# Fitting a helical minibinder to acetolactate synthase

This site on acetolactate synthase from Rhodobacterales poses a problem of mixed chemistry. Exposed aromatic rings lie among charged side chains, so a binder must cover greasy surface without leaving buried charges unpaired. Our candidate is a 90-residue minibinder with three helices. All structures and effects on binding here come from computation, not measurement.

Target: MVPVPSGQHVELTEVLLDDTPGETWARFRFVAPQIARDGGDISYETAIADMDALCRGLILPYLEEYDLDPRRIVISLSDRDVPFGAADPDATQFFEAYRPNAADCIWEEF

Starting binder: RSLGLAGWPDGTYTENVPLLAFKLLRGALMRIKRDPRLSPESRAALKALAEELVAEFYAEVAAGGDPFEVVDEKREEFLAALAEAERRSQ

Predicted structure:
Amino acid sequence: MVPVPSGQHVELTEVLLDDTPGETWARFRFVAPQIARDGGDISYETAIADMDALCRGLILPYLEEYDLDPRRIVISLSDRDVPFGAADPDATQFFEAYRPNAADCIWEEF
Amino acid sequence: RSLGLAGWPDGTYTENVPLLAFKLLRGALMRIKRDPRLSPESRAALKALAEELVAEFYAEVAAGGDPFEVVDEKREEFLAALAEAERRSQ
């Protein structure tokens, strides 16, 4: 369980290094059951702060510990375990991307 | 630009299309939050529009639209609606 501002349960399930965009993206994939459309109480607006905190508080230290220097960090939250690249129309998923910059995660609109 | 539909591996495409949708949505929400001139009714209407534009983004991409072109179109539609809402507040 990883602490986030909302207090929701968030569990890191997979880290992927993805070079297919022509630069290295580090994809951090989490399960967060409380974002579910049915029965969950965590909206995307609430989860924005959680994802920002995961990036600064968990992901940047992870990158430093493993000497990883990706151009982009991508966070996915899913209400259930969805395999990378799969589509699950019953799943609720949120995505964010950041550019790592020293001790911060820079959100860019594009 | 080489990141059109044909330029994405299947798994990467499935993950990156939603990423553009969430960039559109968060961008719209930040603009609503930052604008002190909007009435509560305008804020609610603009939030609903942003969610509708995200749904339209997915539908148009599924119909073969270029995700980067479609997301730009939807952002422009949101910005026009935002400007109209600002004018009504004056």

Each round alters the current lead, initially the starting binder, and is compared with it. Replaced residues are always the binder's, and the partners they touch are the target's.

## Round 1: Glu15 to Asp, Arg26 to Asn

In helix 1, Glu15 pairs with target Arg29, hydrogen-bonds to the Gly85 backbone and touches Phe84 and Phe95. Arg26 forms salt bridges with Asp52 and Glu96 while lying against Tyr44, Ile48 and Trp107. Predicted affinity decreases. No reliable pose emerges; the shorter side chains may fall short of their partners.

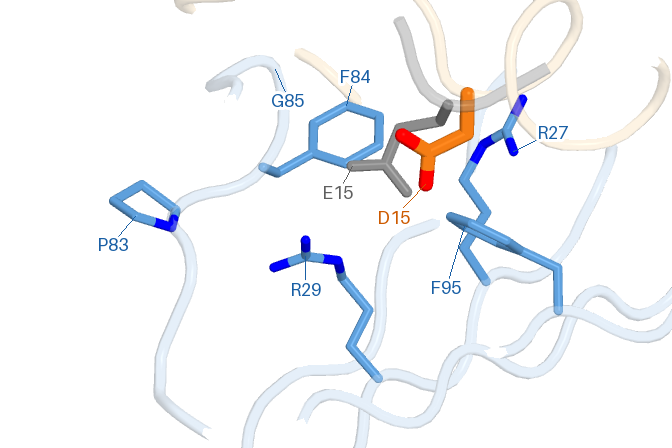
Glu15 to Asp near target Arg29 and Phe95, with the old side chain gray, the new orange and target residues blue. These views use one predicted model apiece and draw its polar contacts as dashes; the text follows the consensus of the predictions, so the two can differ.

## Round 2: Asn16 to Tyr, Arg26 to Leu

Asn16, in helix 1, hydrogen-bonds to target Arg27, and Arg26 holds its two salt bridges. This variant is far less likely to bind, by the model, which cannot place it confidently. Leucine cannot pair with acids, a plausible cost, though tyrosine may contribute.

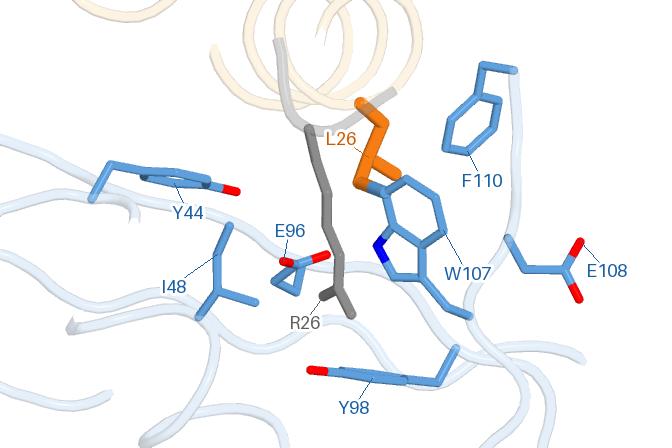
Arg26 to Leu near target Tyr44, Glu96 and Trp107.

## Round 3: Lys23 to Tyr

Lys23 reaches from helix 1 to the backbones of target Ala97 and Glu108, also touching Trp107 and Glu109. The replacement is computed to be strongly unfavorable. There is no trustworthy pose, but a rigid ring may be too bulky here.

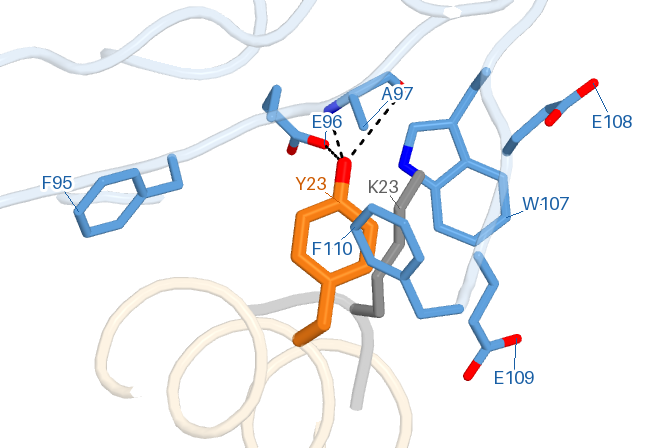
Lys23 to Tyr near target Ala97, Trp107 and Glu108.

## Round 4: Asn16 to Phe

Asn16's hydrogen bond to target Arg27 is again at stake. Predicted affinity increases, and this design becomes the current lead. Phe16 rests against target Trp25, suggesting that aromatic packing outweighs the polar bond, even though helix 3 loses contact with target Phe110.

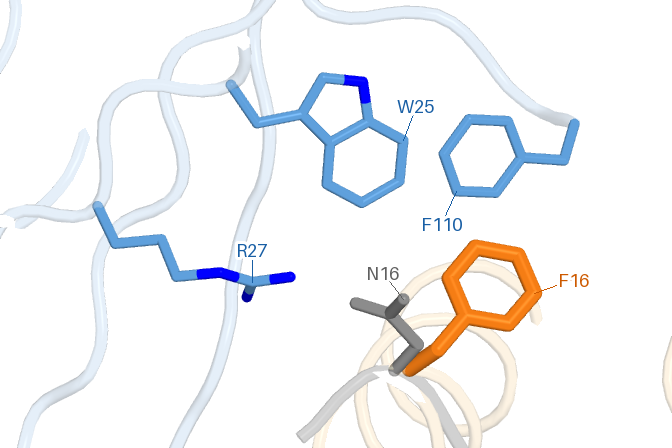
Asn16 to Phe near target Trp25, Arg27 and Phe110.

## Round 5: Gly27 to Trp

Gly27, in helix 1, only grazes target Trp107 and Glu109. Predicted affinity is essentially unchanged, so the lead stays. Tryptophan covers Glu109 and Phe110, but binder Phe16 loses target Trp25 as other contacts shift; gains and losses may cancel.

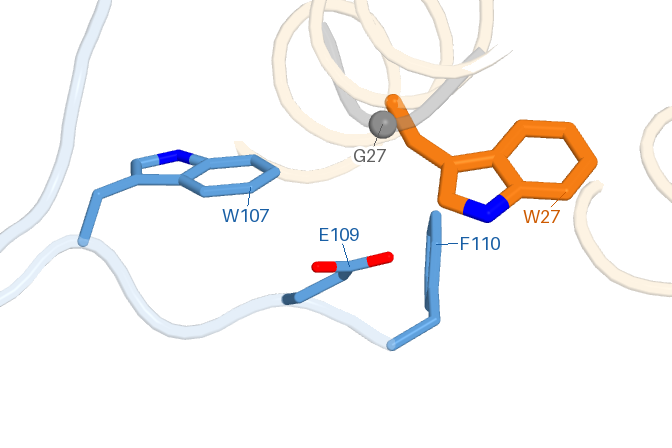
Gly27 to Trp near target Glu109 and Phe110.

## Round 6: Pro18 to Gln, Glu73 to Arg

Pro18, within helix 1, touches target Phe95; Glu73, in helix 3, has no lasting partner. The pair is computed to be favorable and is kept. Gln18 still meets Phe95, and Arg73 remains unengaged. Removing proline may steady the helix, or the added positive charge may suit this acidic target.

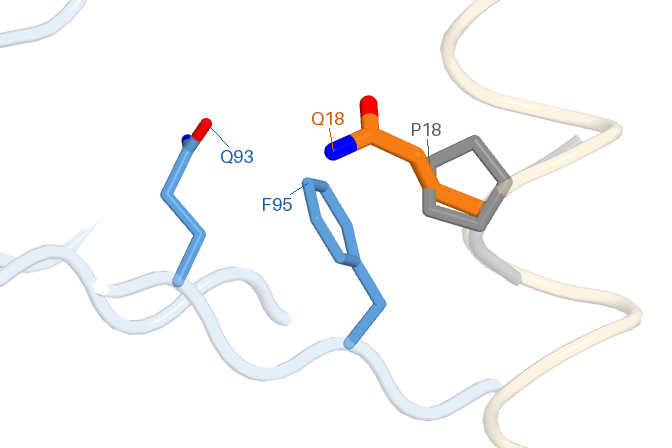
Pro18 to Gln near target Gln93 and Phe95.

## Round 7: Phe22 to Ser, Lys47 to Ala

Phe22, in helix 1, nestles among target Tyr44, Gln93, Phe94 and Phe95, while Lys47, in helix 2, pairs with Glu45. By the model, binding becomes less likely. Ser22 hydrogen-bonds to Tyr44, Glu96 and the Phe95 backbone, but these bonds apparently cannot repay the loss of both a ring and a salt bridge.

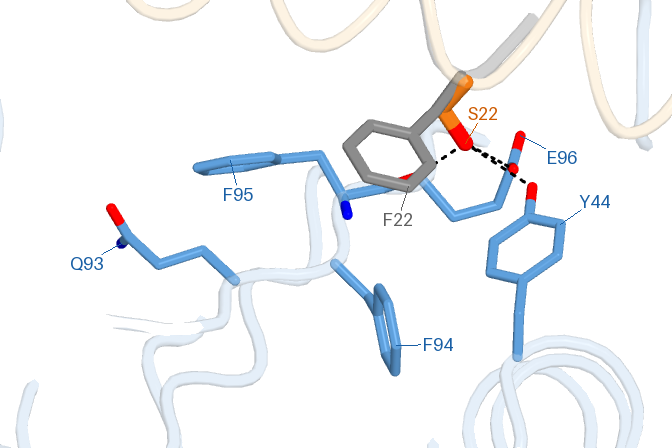
Phe22 to Ser near target Tyr44, Phe95 and Glu96.

## Round 8: Thr12 to Val, Lys33 to Asn

Both sit in helix 1, where Thr12 touches target Thr20 and Lys33 has no stable contact. Predicted affinity rises, giving a new lead. Val12 keeps Thr20 and adds Phe84, while Asn33 just brushes Glu45. Exchanging a hydroxyl for a methyl beside a ring plausibly helps, although neither replacement is tested alone.

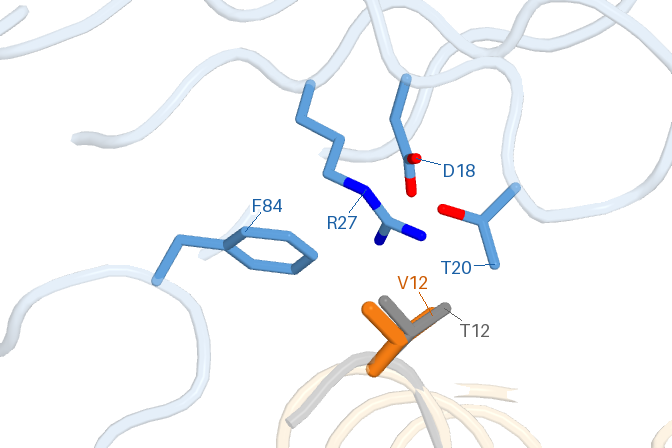
Thr12 to Val near target Thr20 and Phe84.

## Round 9: Glu15 to Arg, Leu19 to Ser, Phe22 to Tyr

Glu15 pairs with target Arg29, Leu19 covers Phe95, Glu96, Ala97 and Phe110, and Phe22 sits between Tyr44 and Phe95. Predicted affinity drops sharply, and no dependable pose remains. Arg15 could repel Arg29, and the other two replacements bring hydroxyls into largely nonpolar surroundings; their shares cannot be separated.

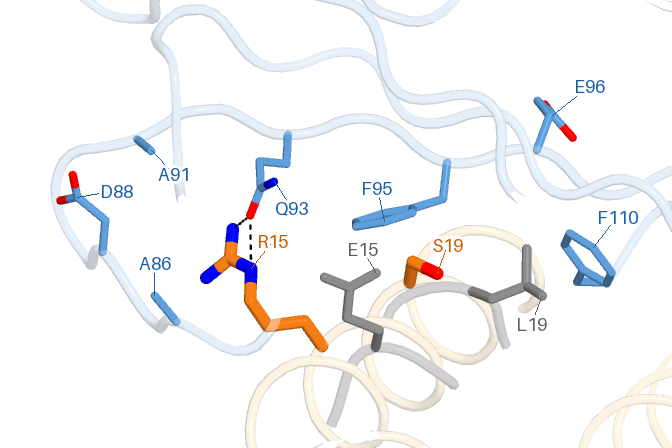
Glu15 to Arg and Leu19 to Ser near target Gln93, Phe95 and Phe110.

## Round 10: Gly11 to Leu, Glu15 to Tyr

Gly11, early in helix 1, skims target Gly85, and Glu15 holds Arg29. The combination is computed to be highly unfavorable. Leu11 rests on Gly85, and Tyr15 preserves the contacts with Phe84, Gly85 and Phe95, but the salt bridge disappears. That loss may matter, as may crowding from two larger side chains.

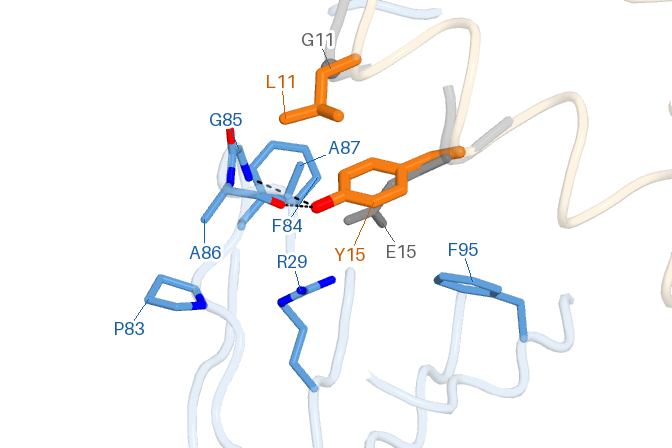
Gly11 to Leu and Glu15 to Tyr near target Arg29, Phe84 and Gly85.

## Round 11: Leu19 to Ala, Arg31 to Lys

Leu19 spans the target's Phe95 strand and Phe110, while Arg31, further along helix 1, pairs with Glu109. The model makes this variant much less likely to bind. Lys31 preserves the salt bridge, whereas Ala19 hardly reaches Phe95, so a gap in the hydrophobic center is the likelier cause.

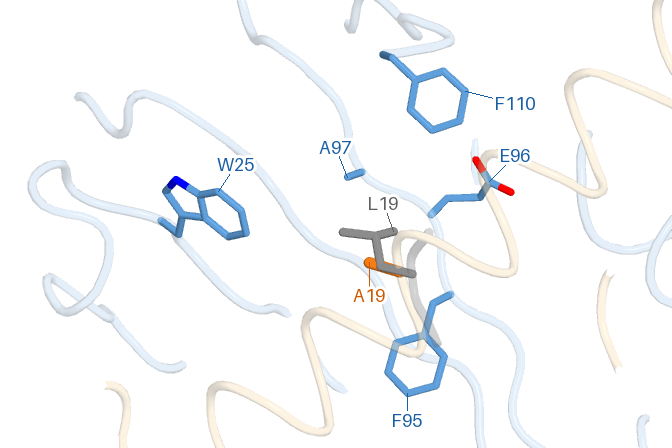
Leu19 to Ala near target Phe95, Ala97 and Phe110.

## Round 12: Gln18 to Pro, Arg73 to Glu

These replacements reverse round 6. Gln18 touches target Phe95, and Arg73 has no regular partner. Predicted affinity falls. Pro18 still meets Phe95, so contacts explain little; helix stability or overall charge again seems plausible.

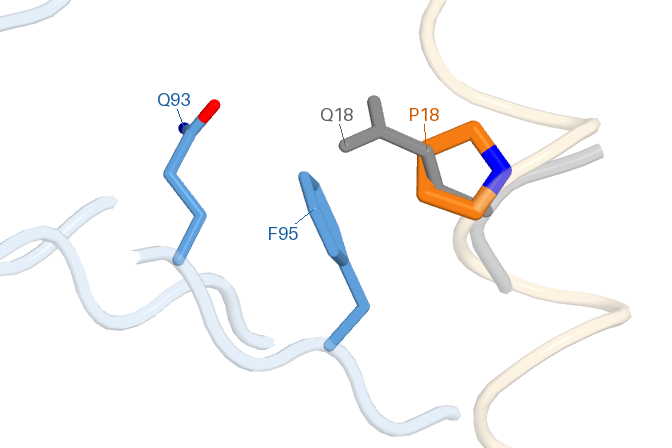
Gln18 to Pro near target Gln93 and Phe95.

## Round 13: Lys23 to Tyr, Phe68 to His

Lys23 now pairs with target Glu96 besides bonding to the Ala97 and Glu108 backbones. Phe68, in helix 3, grazes Phe110. Together the replacements are computed to be unfavorable. Tyr23 touches Ala97, Trp107, Glu109 and Phe110 without those polar bonds, and His68 finds no partner. As in round 3, the ring may fit poorly.

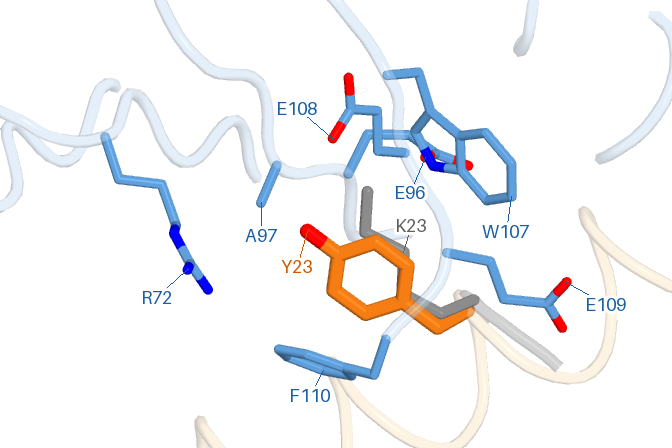
Lys23 to Tyr near target Glu96, Trp107 and Phe110.

## Round 14: Leu25 to Asp, Lys47 to Tyr

Leu25, in helix 1, leans on target Tyr44, and Lys47 pairs with Glu45. A large decrease in predicted affinity follows. Asp25 still touches Tyr44, but Tyr47 contacts nothing consistently. Placing an acid near the target's Glu45 while removing that residue's positive partner is probably costly.

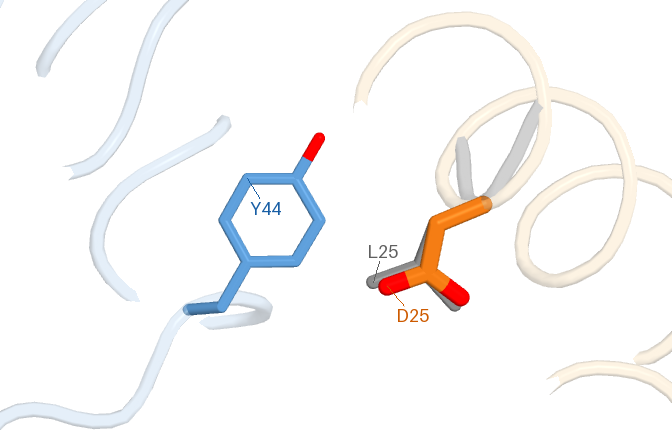
Leu25 to Asp beside target Tyr44.

## Round 15: Trp8 to Asp, Gln18 to Arg

Trp8, in the binder's opening loop, covers target Thr20 and Pro21; Gln18 touches Phe95. Binding is less likely, by the model. Arg18 adds hydrogen bonds to Gln93 and the Ala86 backbone, but Asp8 disengages, and the lost loop packing may outweigh them.

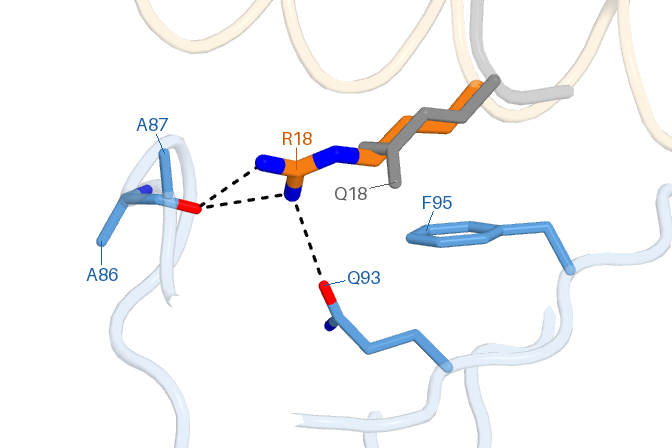
Gln18 to Arg near target Ala86, Gln93 and Phe95.

## Round 16: Lys23 to Ala

Lys23 has its salt bridge with target Glu96, two backbone partners, and contacts with Trp107 and Phe110. Predicted affinity increases, and alanine is carried forward. Ala23 touches only Glu109, but binder Leu19 gains target Val74, and binder Arg75 bonds to the target's Glu109 backbone. A small side chain may let the surfaces settle together, which also fits both tyrosine results.

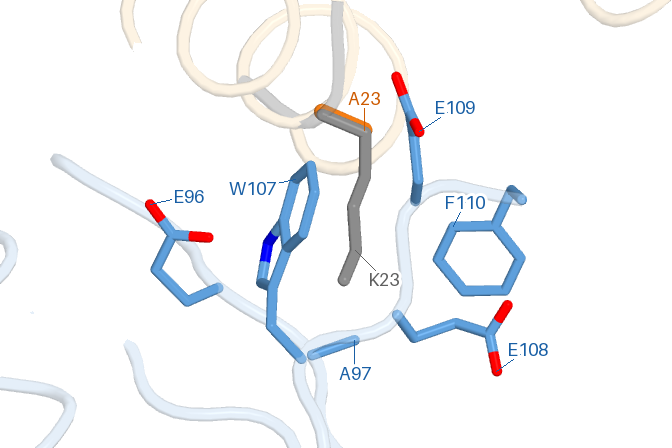
Lys23 to Ala near target Glu96, Trp107 and Glu109.

## Round 17: Gly4 to Asp, Tyr58 to Arg, Leu82 to Phe

These lie in the opening loop, helix 2 and helix 3, respectively, and none has a persistent target contact. The trio is computed to be favorable and joins the lead. The new residues also lack partners, and binder Arg31 loses its salt bridge with target Glu109, so contacts do not explain the gain.

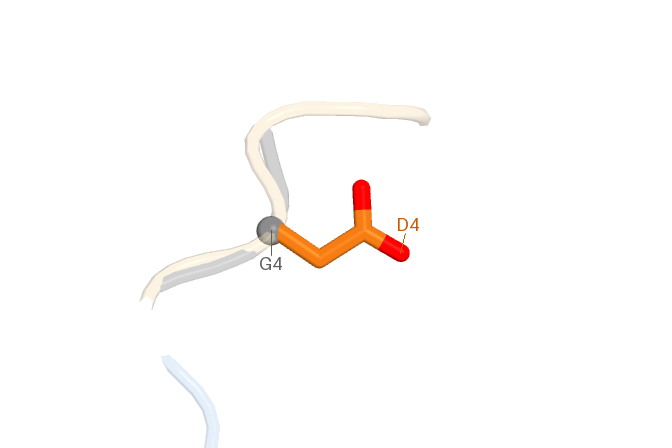
Gly4 to Asp, with no target residue close enough to draw.

## Round 18: Gly11 to Asn

Gly11 lightly touches target Phe84 and Gly85. The replacement is computed to be about neutral and is not kept. Asn11 rests on Phe84, a contact that apparently adds little.

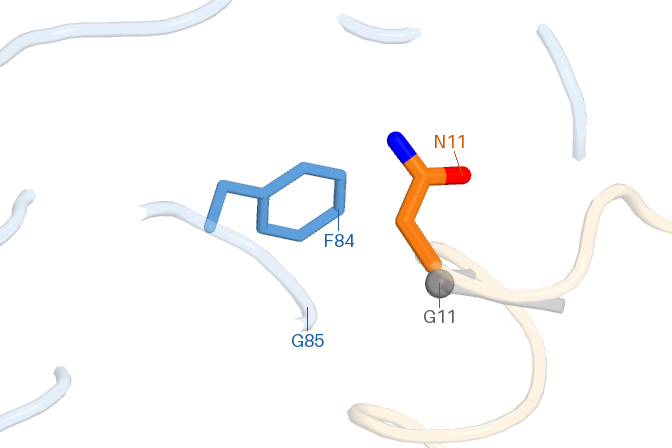
Gly11 to Asn near target Phe84 and Gly85.

## Round 19: Gly27 to Arg

Gly27 still only brushes target Trp107 and Glu109. Predicted affinity holds about level, leaving the lead unchanged. Arginine touches both and pairs with Glu109, but an exposed salt bridge may barely repay the water it displaces.

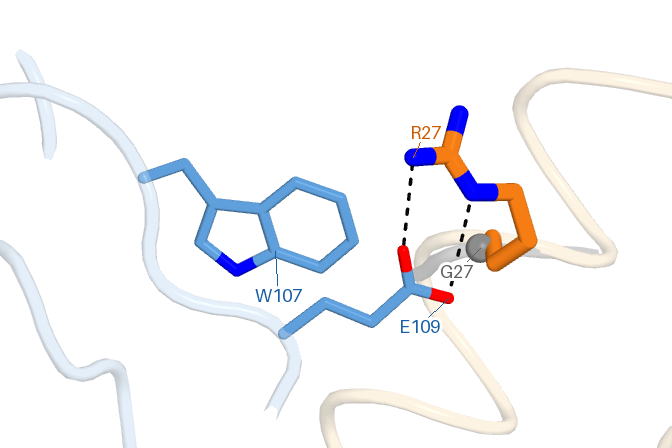
Gly27 to Arg near target Trp107 and Glu109.

## What this target wants from a binder

The best design comes from round 17 and combines the replacements from rounds 4, 6, 8, 16 and 17. It has a confidently modelled interface and is far more likely to bind, by the model, than the starting binder.

Final binder: RSLDLAGWPDGVYTEFVQLLAFALLRGALMRINRDPRLSPESRAALKALAEELVAEFRAEVAAGGDPFEVVDRKREEFLAAFAEAERRSQ

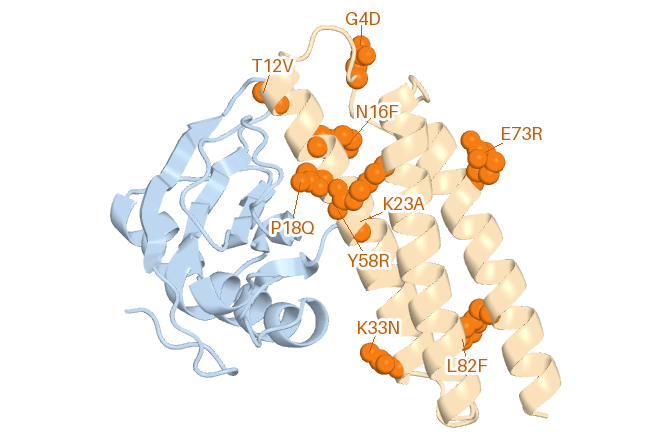
The final complex, with the target pale blue, the binder pale orange and side chains that differ from the start as orange spheres.

Helix 1 carries most of the interface. The best-isolated preferences are for Phe16, against target Trp25 and Phe110, and for a small alanine at binder position 23.

On the evidence of combined replacements, the predictions also favor a hydrophobic face: Val12 by target Phe84, Leu19 over Phe95 and Ala97, and Phe22 and Leu25 against Tyr44, with the loop's Trp8 on Pro21. Around it they favor long, complementary charges: Glu15 for target Arg29, Arg26 for Asp52 and Glu96, and Lys47 for Glu45. Gln18 with Arg73 is preferred to proline with glutamate.

The predictions argue against tyrosine at binder position 23, shrinking Leu19 or Phe22, adding an acid beside target Tyr44, and giving up those three charged anchors. Extra contacts from binder positions 11 and 27 bring no computed gain, so judge each contact by its fit and by what it displaces.